# A nanobody against ORF26, step by step

We begin with a nanobody of 114 residues, modelled against two helices and a strand of ORF26 from Nitrosopumilaceae spindle-shaped virus.

Target: MAGMKKIFLDENIRNAKLVRKLRKLGYKLVFTPQGVSDYDLEDWLVTRDDIVMVTKDIEFDLKFVENKSFLIDHSEPVNGCVILIDAFMSQFKK

Starting design: QVQLVESGGGLVQAGGSLRLSCAASGSISSSYITGWYRQAPGKQRELVAAIVIGNFEAYADSVKGRFTLSRDNAKNTVYLQMNSLKPEDTAVYYCNVQRRRSYWGQGTQVTVSS

Predicted starting complex, target first:
Amino acid sequence: MAGMKKIFLDENIRNAKLVRKLRKLGYKLVFTPQGVSDYDLEDWLVTRDDIVMVTKDIEFDLKFVENKSFLIDHSEPVNGCVILIDAFMSQFKK
Amino acid sequence: QVQLVESGGGLVQAGGSLRLSCAASGSISSSYITGWYRQAPGKQRELVAAIVIGNFEAYADSVKGRFTLSRDNAKNTVYLQMNSLKPEDTAVYYCNVQRRRSYWGQGTQVTVSS
Repeated sequence: MAGMKKIFLDENIRNAKLVRKLRKLGYKLVFTPQGVSDYDLEDWLVTRDDIVMVTKDIEFDLKFVENKSFLIDHSEPVNGCVILIDAFMSQFKK
Repeated sequence: QVQLVESGGGLVQAGGSLRLSCAASGSISSSYITGWYRQAPGKQRELVAAIVIGNFEAYADSVKGRFTLSRDNAKNTVYLQMNSLKPEDTAVYYCNVQRRRSYWGQGTQVTVSS
């Protein structure tokens, strides 16, 4: 169960190519649930222990506890993002 | 705030080996990413190898099986062992540590002759 973490990509890193590549690696991507406002999104993400939030925004990253979020440098191209996210997520696999 | 010093670059014949070192001025064990990037003339800088969140190693496909990353936390140093070097590995290699900010070394030149 712990190895079944899902990925939420913040808007500043999300793009179609990254989503496709992560899905090819077997990851489940989650998006803002229906009925959850932008104002409530942070609270929703913080309370879920089955979701890892990936962002390029340090201020957003700081709102999460260790291993709940992953900060990637803003200049990292898509292929680097895939490699780094996969490595980060491997801590949840057995 | 963190200073990074690379060493170990140089000229080597194809098939040869080099070991790069990156000494950090402070602890690197708490970094999100510690590793190596490279940039060849006229090309975009690319990830070579990294340790992610302390323990998880990542490698670019082009270097898997040939390059090995290691870290000595007591010395605040990360190493890149490069074996079976090819001319296409020719680049400036940069050490990178990411915490709340990205820190970069000045780079060390690796040149692989055929």

Numbering runs sequentially along each chain, without an antibody scheme. The binder's I33, L47, V52, I53 and F56 covered a largely hydrophobic patch around target F70, I83, L84, A87 and F88. Acidic residues lay alongside: binder Y37 hydrogen-bonded to target E76, while binder Y32 and R100 engaged target D61.

Every structure and every change in binding here was computed, and none was measured.

## Step 1: F56P and Q98R

In CDR2, F56 rested on target A87, S90 and Q91, while Q98 in CDR3 grazed target L71, I72 and D73. The F56P, Q98R variant outperformed the starting design in predicted binding, and both mutations were kept.

P56 retained contact with target A87 and Q91, and binder I53 gained a backbone hydrogen bond to that glutamine. R98 lay against target D73 and formed a salt bridge with E76. That charge pairing plausibly helped, though either mutation could have contributed.

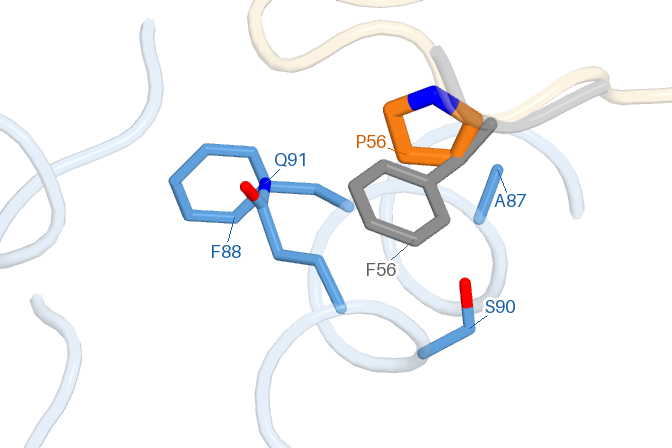
F56P beside target A87, F88, S90 and Q91, with the old side chain gray, the new one orange and target residues blue. Each close-up shows one of several predicted models, with close polar atoms joined by dashes; the text counts only contacts that most of the models share.

## Step 2: S31N, N55G and E57A

Neither S31 in CDR1 nor N55 in CDR2 had a lasting partner, and E57 only brushed target A87. Carrying these mutations, the binder was greatly improved in predicted binding and became the best design so far.

The pose shifted. N31 hydrogen-bonded to target E66, binder I33 reached target F88, and binder Y32 lost its contacts. G55 and A57 made no stable contact. Removing a negative charge near an acidic target may have helped, but the effects could not be separated.

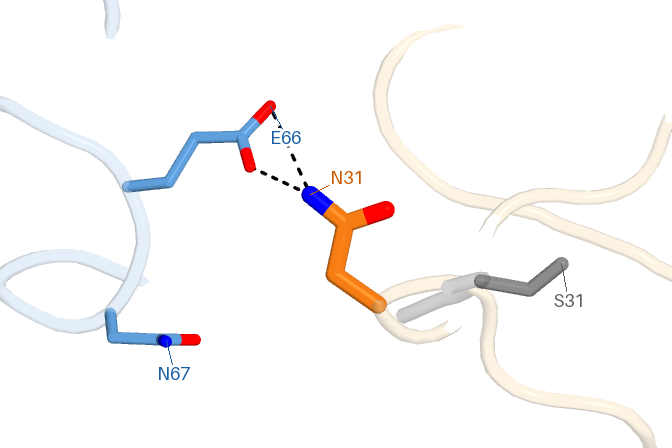
S31N near target E66 and N67, with the old binder laid onto the new pose.

## Step 3: G54N and A58V

In CDR2, G54 had no regular contact, whereas A58 sat against target I83, D86 and A87. For predicted binding, the pair was inconsequential, and it was set aside. N54 found no partner and V58 touched the same three residues, suggesting room for a slightly larger side chain without a reward for it.

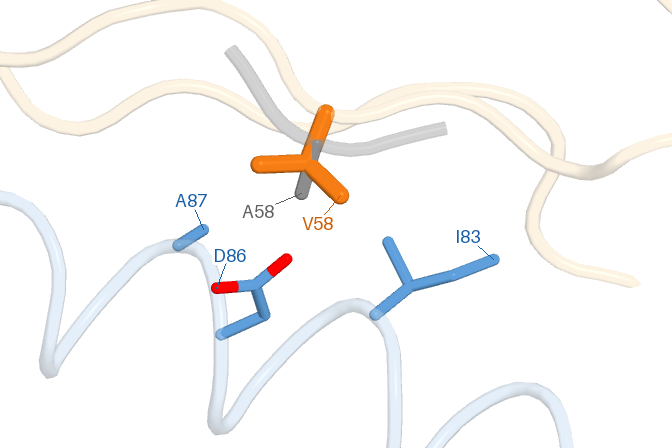
A58V beside target I83, D86 and A87.

## Step 4: V52H and R98I

V52 in CDR2 now only skimmed target A87, F88 and Q91, while R98 paired with target E76 and leaned on L84. This variant seemed, in the model, to bind less strongly than the best design so far, and was dropped.

H52 settled against target F88 and Q91. I98 still touched target L84 but could form no salt bridge, a likely source of the loss.

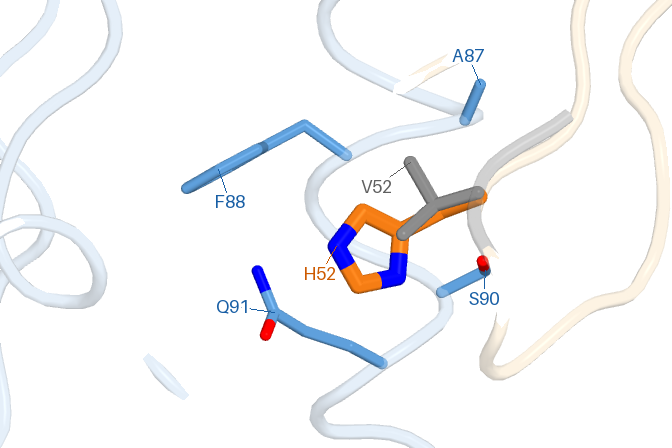
V52H among target A87, F88, S90 and Q91.

## Step 5: A50L, R98N and R99W

A50 in CDR2 lightly touched target I83, L84 and A87. In CDR3, R98 and R99 formed salt bridges with target E76 and E66, respectively. Placed in the best design so far, the mutations appeared highly unfavorable to modelled binding and were rejected.

No reliable pose emerged, so there were no new contacts to read. Losing two positive charges was one possible cause, and crowding at position 50 another.

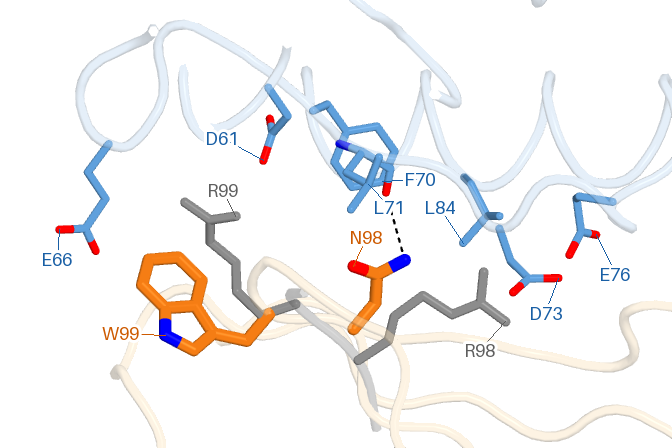
R98N and R99W, shown with target residues including D61, E66, E76 and L84.

## Step 6: Y32N and I33V

Back in CDR1, Y32 had no persistent contact, and I33 lay on target F70 and F88. The variant's computed binding surpassed that of the best design so far, and both mutations were carried forward.

V33 kept both aromatic partners, and N32 remained unengaged. Binder N31 exchanged its hydrogen bond for packing against target E66 and N67, and binder V52 closed on target A87. These small adjustments did not clearly explain the gain.

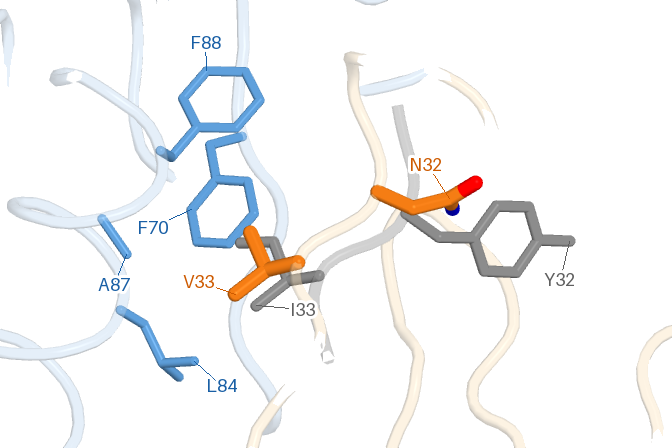
I33V and Y32N with target F70, L84, A87 and F88.

## Step 7: A58D and R100S

A58 faced target I83, D86 and A87. R100 in CDR3 formed salt bridges with target D61 and E66, hydrogen-bonded to the backbone of D61 and F64, and rested on L62. With these mutations, the binder was severely impaired in predicted binding, and neither was kept.

D58 put a negative charge next to target D86, while the short S100 scarcely reached the surface. Repulsion and lost salt bridges may both have mattered.

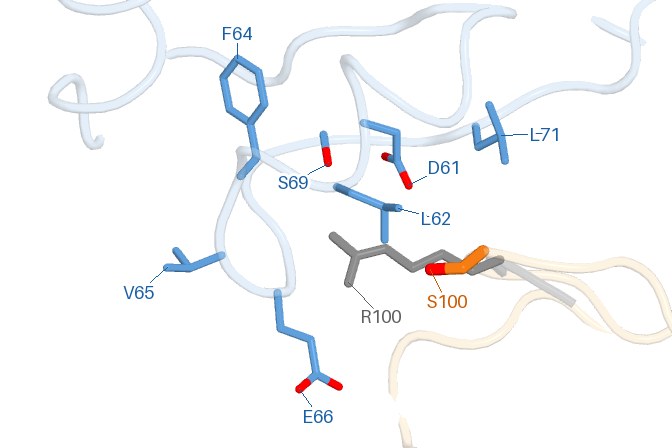
R100S beside target D61, L62, F64 and E66.

## Step 8: S30D and R98K

S30 in CDR1 grazed target Q91, and R98 held target E76 and L84. For computed binding, the pair was harmful, and it was discarded.

D30 had no stable partner. K98, although still positive, lost the salt bridge and only brushed target L84. Arginine's longer reach and broad guanidinium group may have been needed, though the added acid at position 30 could also have hurt.

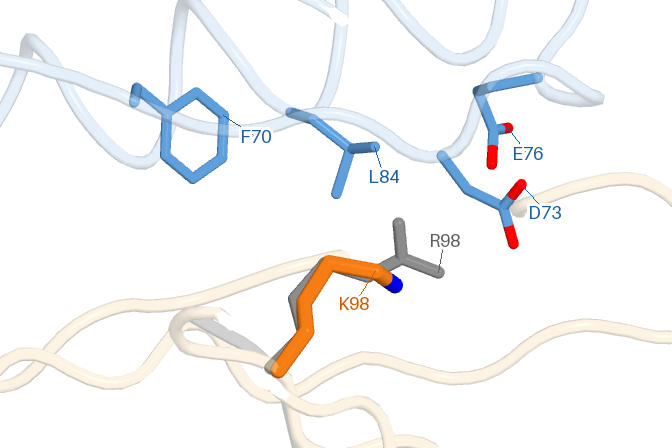
R98K with target F70, D73, E76 and L84.

## Step 9: S30N and R99V

S30 had only its faint contact with target Q91. R99, by now, formed a salt bridge with target D61, hydrogen-bonded to S69 and the backbone of E66 and S69, and lay against E66 and F70. The variant was predicted to bind far less strongly than the best design so far, which stayed in place.

Neither N30 nor V99 held on to the target. Valine is short and nonpolar, so the lost arginine network was the likelier cause.

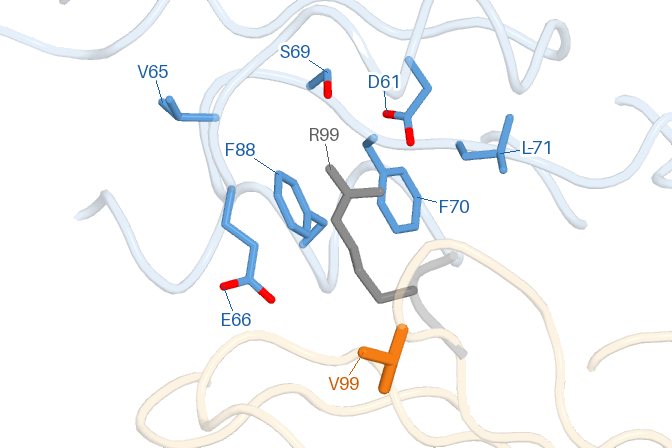
R99V near target D61, E66, S69 and F70.

## Step 10: G55T and Y59S

These CDR2 residues made glancing contacts, G55 with target S90 and Y59 with target I83. Introduced into the best design so far, the mutations seemed unfavorable to predicted binding and were left out.

T55 pressed against target S90 and Q91, but binder P56 lost its contact with S90. S59 still just reached target I83. Threonine may have disturbed a turn that suited glycine, or the tyrosine may have supported the loop.

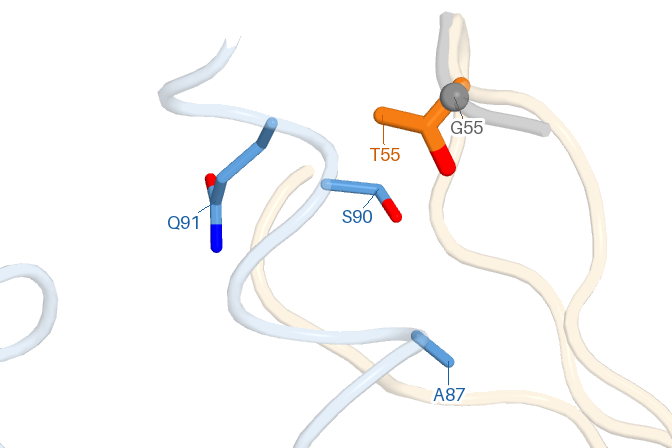
G55T beside target A87, S90 and Q91.

## Step 11: I51L and A58V

I51 in CDR2 skimmed target A87, and A58 rested on target I83, D86 and A87. The variant's modelled binding paralleled that of the best design so far, which was retained. Both new side chains kept the old contacts, so valine again seemed tolerated at position 58.

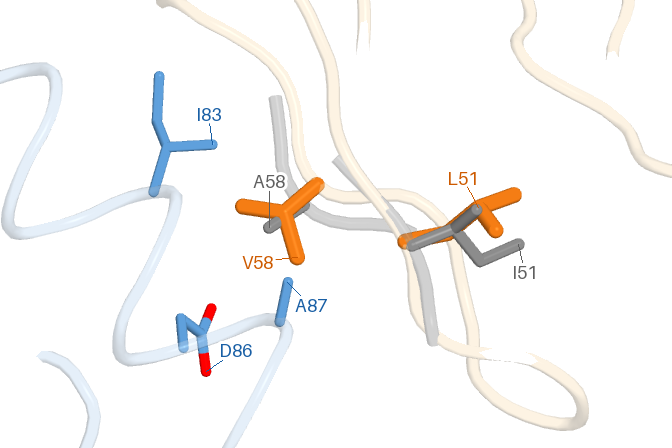
A58V and I51L with target I83, D86 and A87.

## Step 12: V33Y, P56I and R98Q

V33 touched target F70 and F88, P56 touched target S90, and R98 engaged target E76 and L84. Bearing all three mutations, the binder was weakened in predicted binding, and they were not adopted.

The pose moved. Y33 lay on target F70 and L84 and hydrogen-bonded to the D73 backbone, while I56 stayed on target S90. Q98 made no salt bridge, a loss that the new contacts perhaps could not offset.

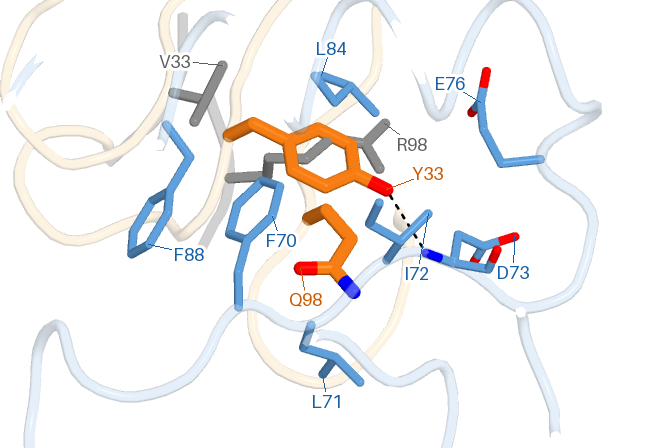
V33Y and R98Q among target F70, D73, E76, L84 and F88.

## Step 13: S30F and R99A

S30 sat at the fringe near target Q91, while R99 tied together target D61, E66, S69 and F70. For predicted binding, these mutations were very harmful, and they were dropped.

F30 touched no more than serine had, and A99 lost the whole network. Together with step 9, this pointed toward the arginine, although position 30 changed both times.

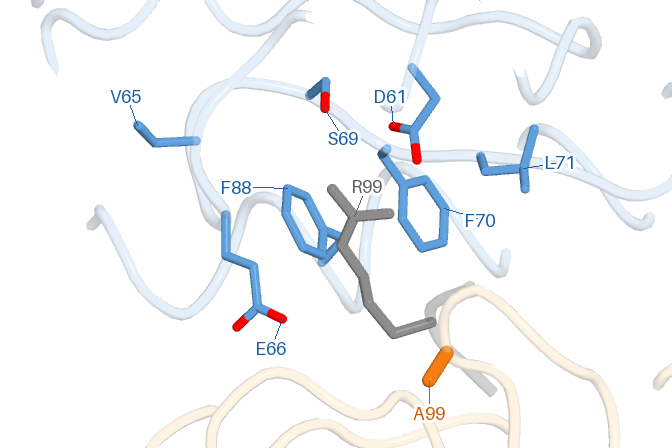
R99A near target D61, E66, S69 and F70.

## Step 14: N31K, P56I and R98L

N31 lay against target E66 and N67, P56 against target S90, and R98 against target L84 while pairing with E76. In the model, this variant seemed to bind much more weakly than the best design so far, and it was rejected.

In a shifted pose, K31 touched target E66, I56 met target Q91, and L98 lay along target L71, I72 and D73. The positive charge added in CDR1 apparently did not make up for the one removed from CDR3.

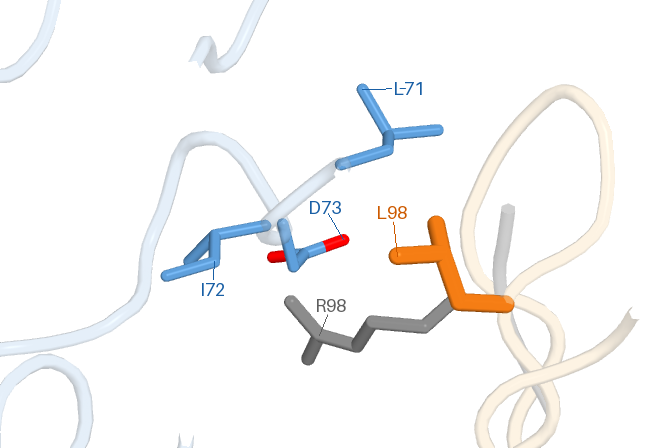
R98L beside target L71, I72 and D73, with the old binder laid onto the new pose.

## Step 15: S29N, G55L and R100N

S29 in CDR1 brushed target E66, G55 brushed target S90, and R100 bridged target D61 and E66. Added to the best design so far, the trio appeared strongly unfavorable to computed binding and was discarded.

The binder could not be placed with confidence. Losing R100 was a reasonable suspect, given step 7, but there were no contacts to confirm it.

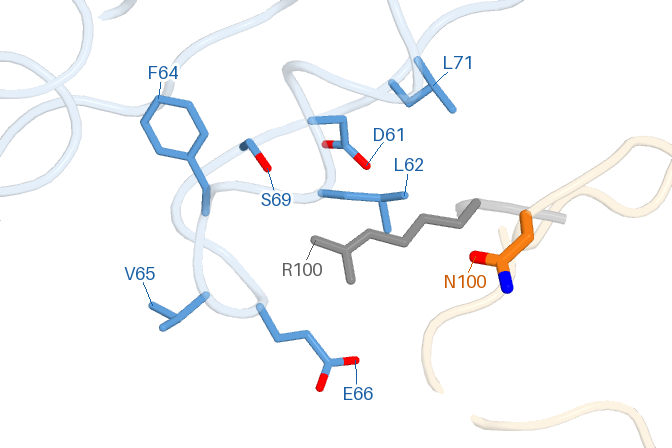
R100N shown with target D61, L62, F64 and E66.

## Step 16: G55T and Y59V

G55 and Y59 were in marginal contact with target S90 and I83, respectively. The variant underperformed the best design so far in predicted binding and was not kept.

As in step 10, T55 met target S90 and Q91 while binder P56 let go of S90, and V59 hardly touched target I83. Both steps removed the glycine and the tyrosine together, leaving the cause unresolved.

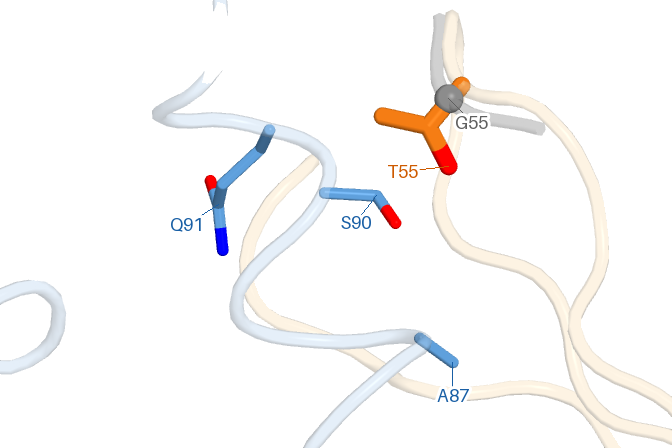
G55T with target A87, S90 and Q91.

## Step 17: Y59G and R98I

Y59 grazed target I83, and R98 held target E76 and L84. Carrying this pair, the binder was heavily impaired in modelled binding, so the best design so far stood.

G59 remained peripheral, and I98 merely skimmed target L71. Binder R100 also lost its salt bridge with target E66, suggesting that the disturbance spread along CDR3. Removing the tyrosine may have added to the cost.

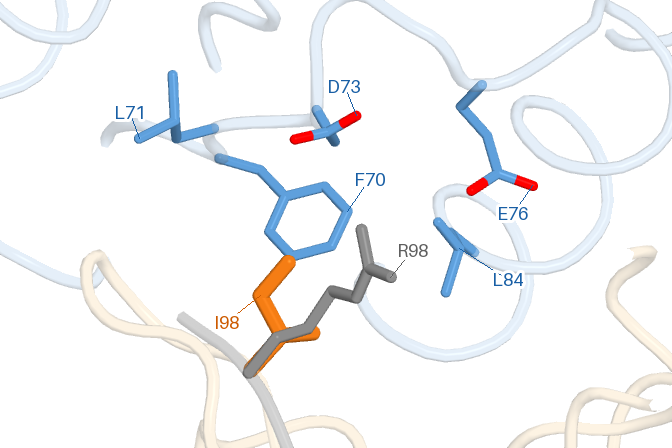
R98I near target F70, L71, D73, E76 and L84.

## Step 18: V52I and P56Y

V52 rested on target A87 and Q91, and P56 on target S90. For predicted binding, the mutations made little difference, and they were not carried forward.

I52 touched target F88 and Q91. Y56 hydrogen-bonded to target D86 and K93 and, through its backbone, to S90. The extra bonds brought no clear gain, perhaps because they only replaced bonds to water.

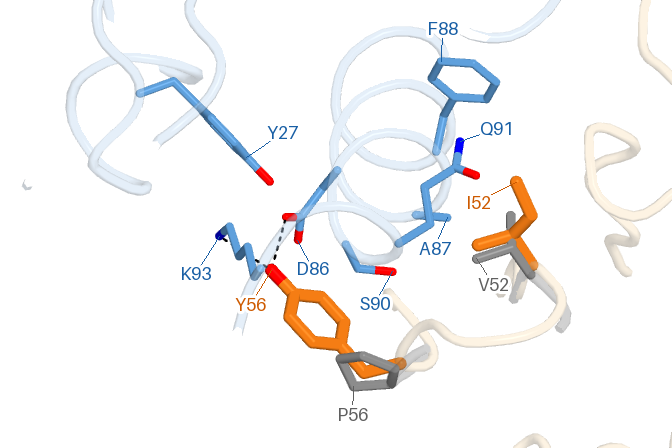
P56Y and V52I among target D86, F88, S90, Q91 and K93.

## The best design: S31N, Y32N, I33V, N55G, F56P, E57A and Q98R

The best design overall came from step 6 and combined the mutations of steps 1, 2 and 6. Its predicted binding was far better than the starting design's, and its interface was modelled with confidence.

Final design: QVQLVESGGGLVQAGGSLRLSCAASGSISSNNVTGWYRQAPGKQRELVAAIVIGGPAAYADSVKGRFTLSRDNAKNTVYLQMNSLKPEDTAVYYCNVRRRRSYWGQGTQVTVSS

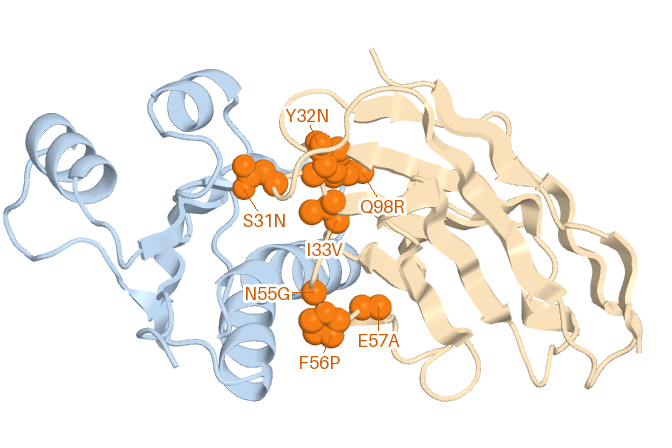
The whole final complex, with the target pale blue, the binder pale orange and the side chains that differ from the start as orange spheres.

So what did this target want? Above all, the predictions favored three arginines in the binder's CDR3: R98 for target E76, and R99 and R100 for target D61, E66 and the nearby backbone. Every variant that gave up one of them fared worse, even with lysine at 98, though each carried other mutations too.

Next to these charges, the predictions favored modest nonpolar side chains at binder positions 33, 47, 52 and 58, covering target F70 and the helix face from G80 to Q91. Binder Y37 supplied a hydrogen bond to target E76, and binder N31 a polar neighbor for target E66 and N67. Valine was tolerated at binder position 58, as was isoleucine at 52 together with tyrosine in place of proline at 56.

By the same predictions, a binder should avoid giving up any of those arginines, placing an acid beside target D86, or replacing its G55 and Y59 together.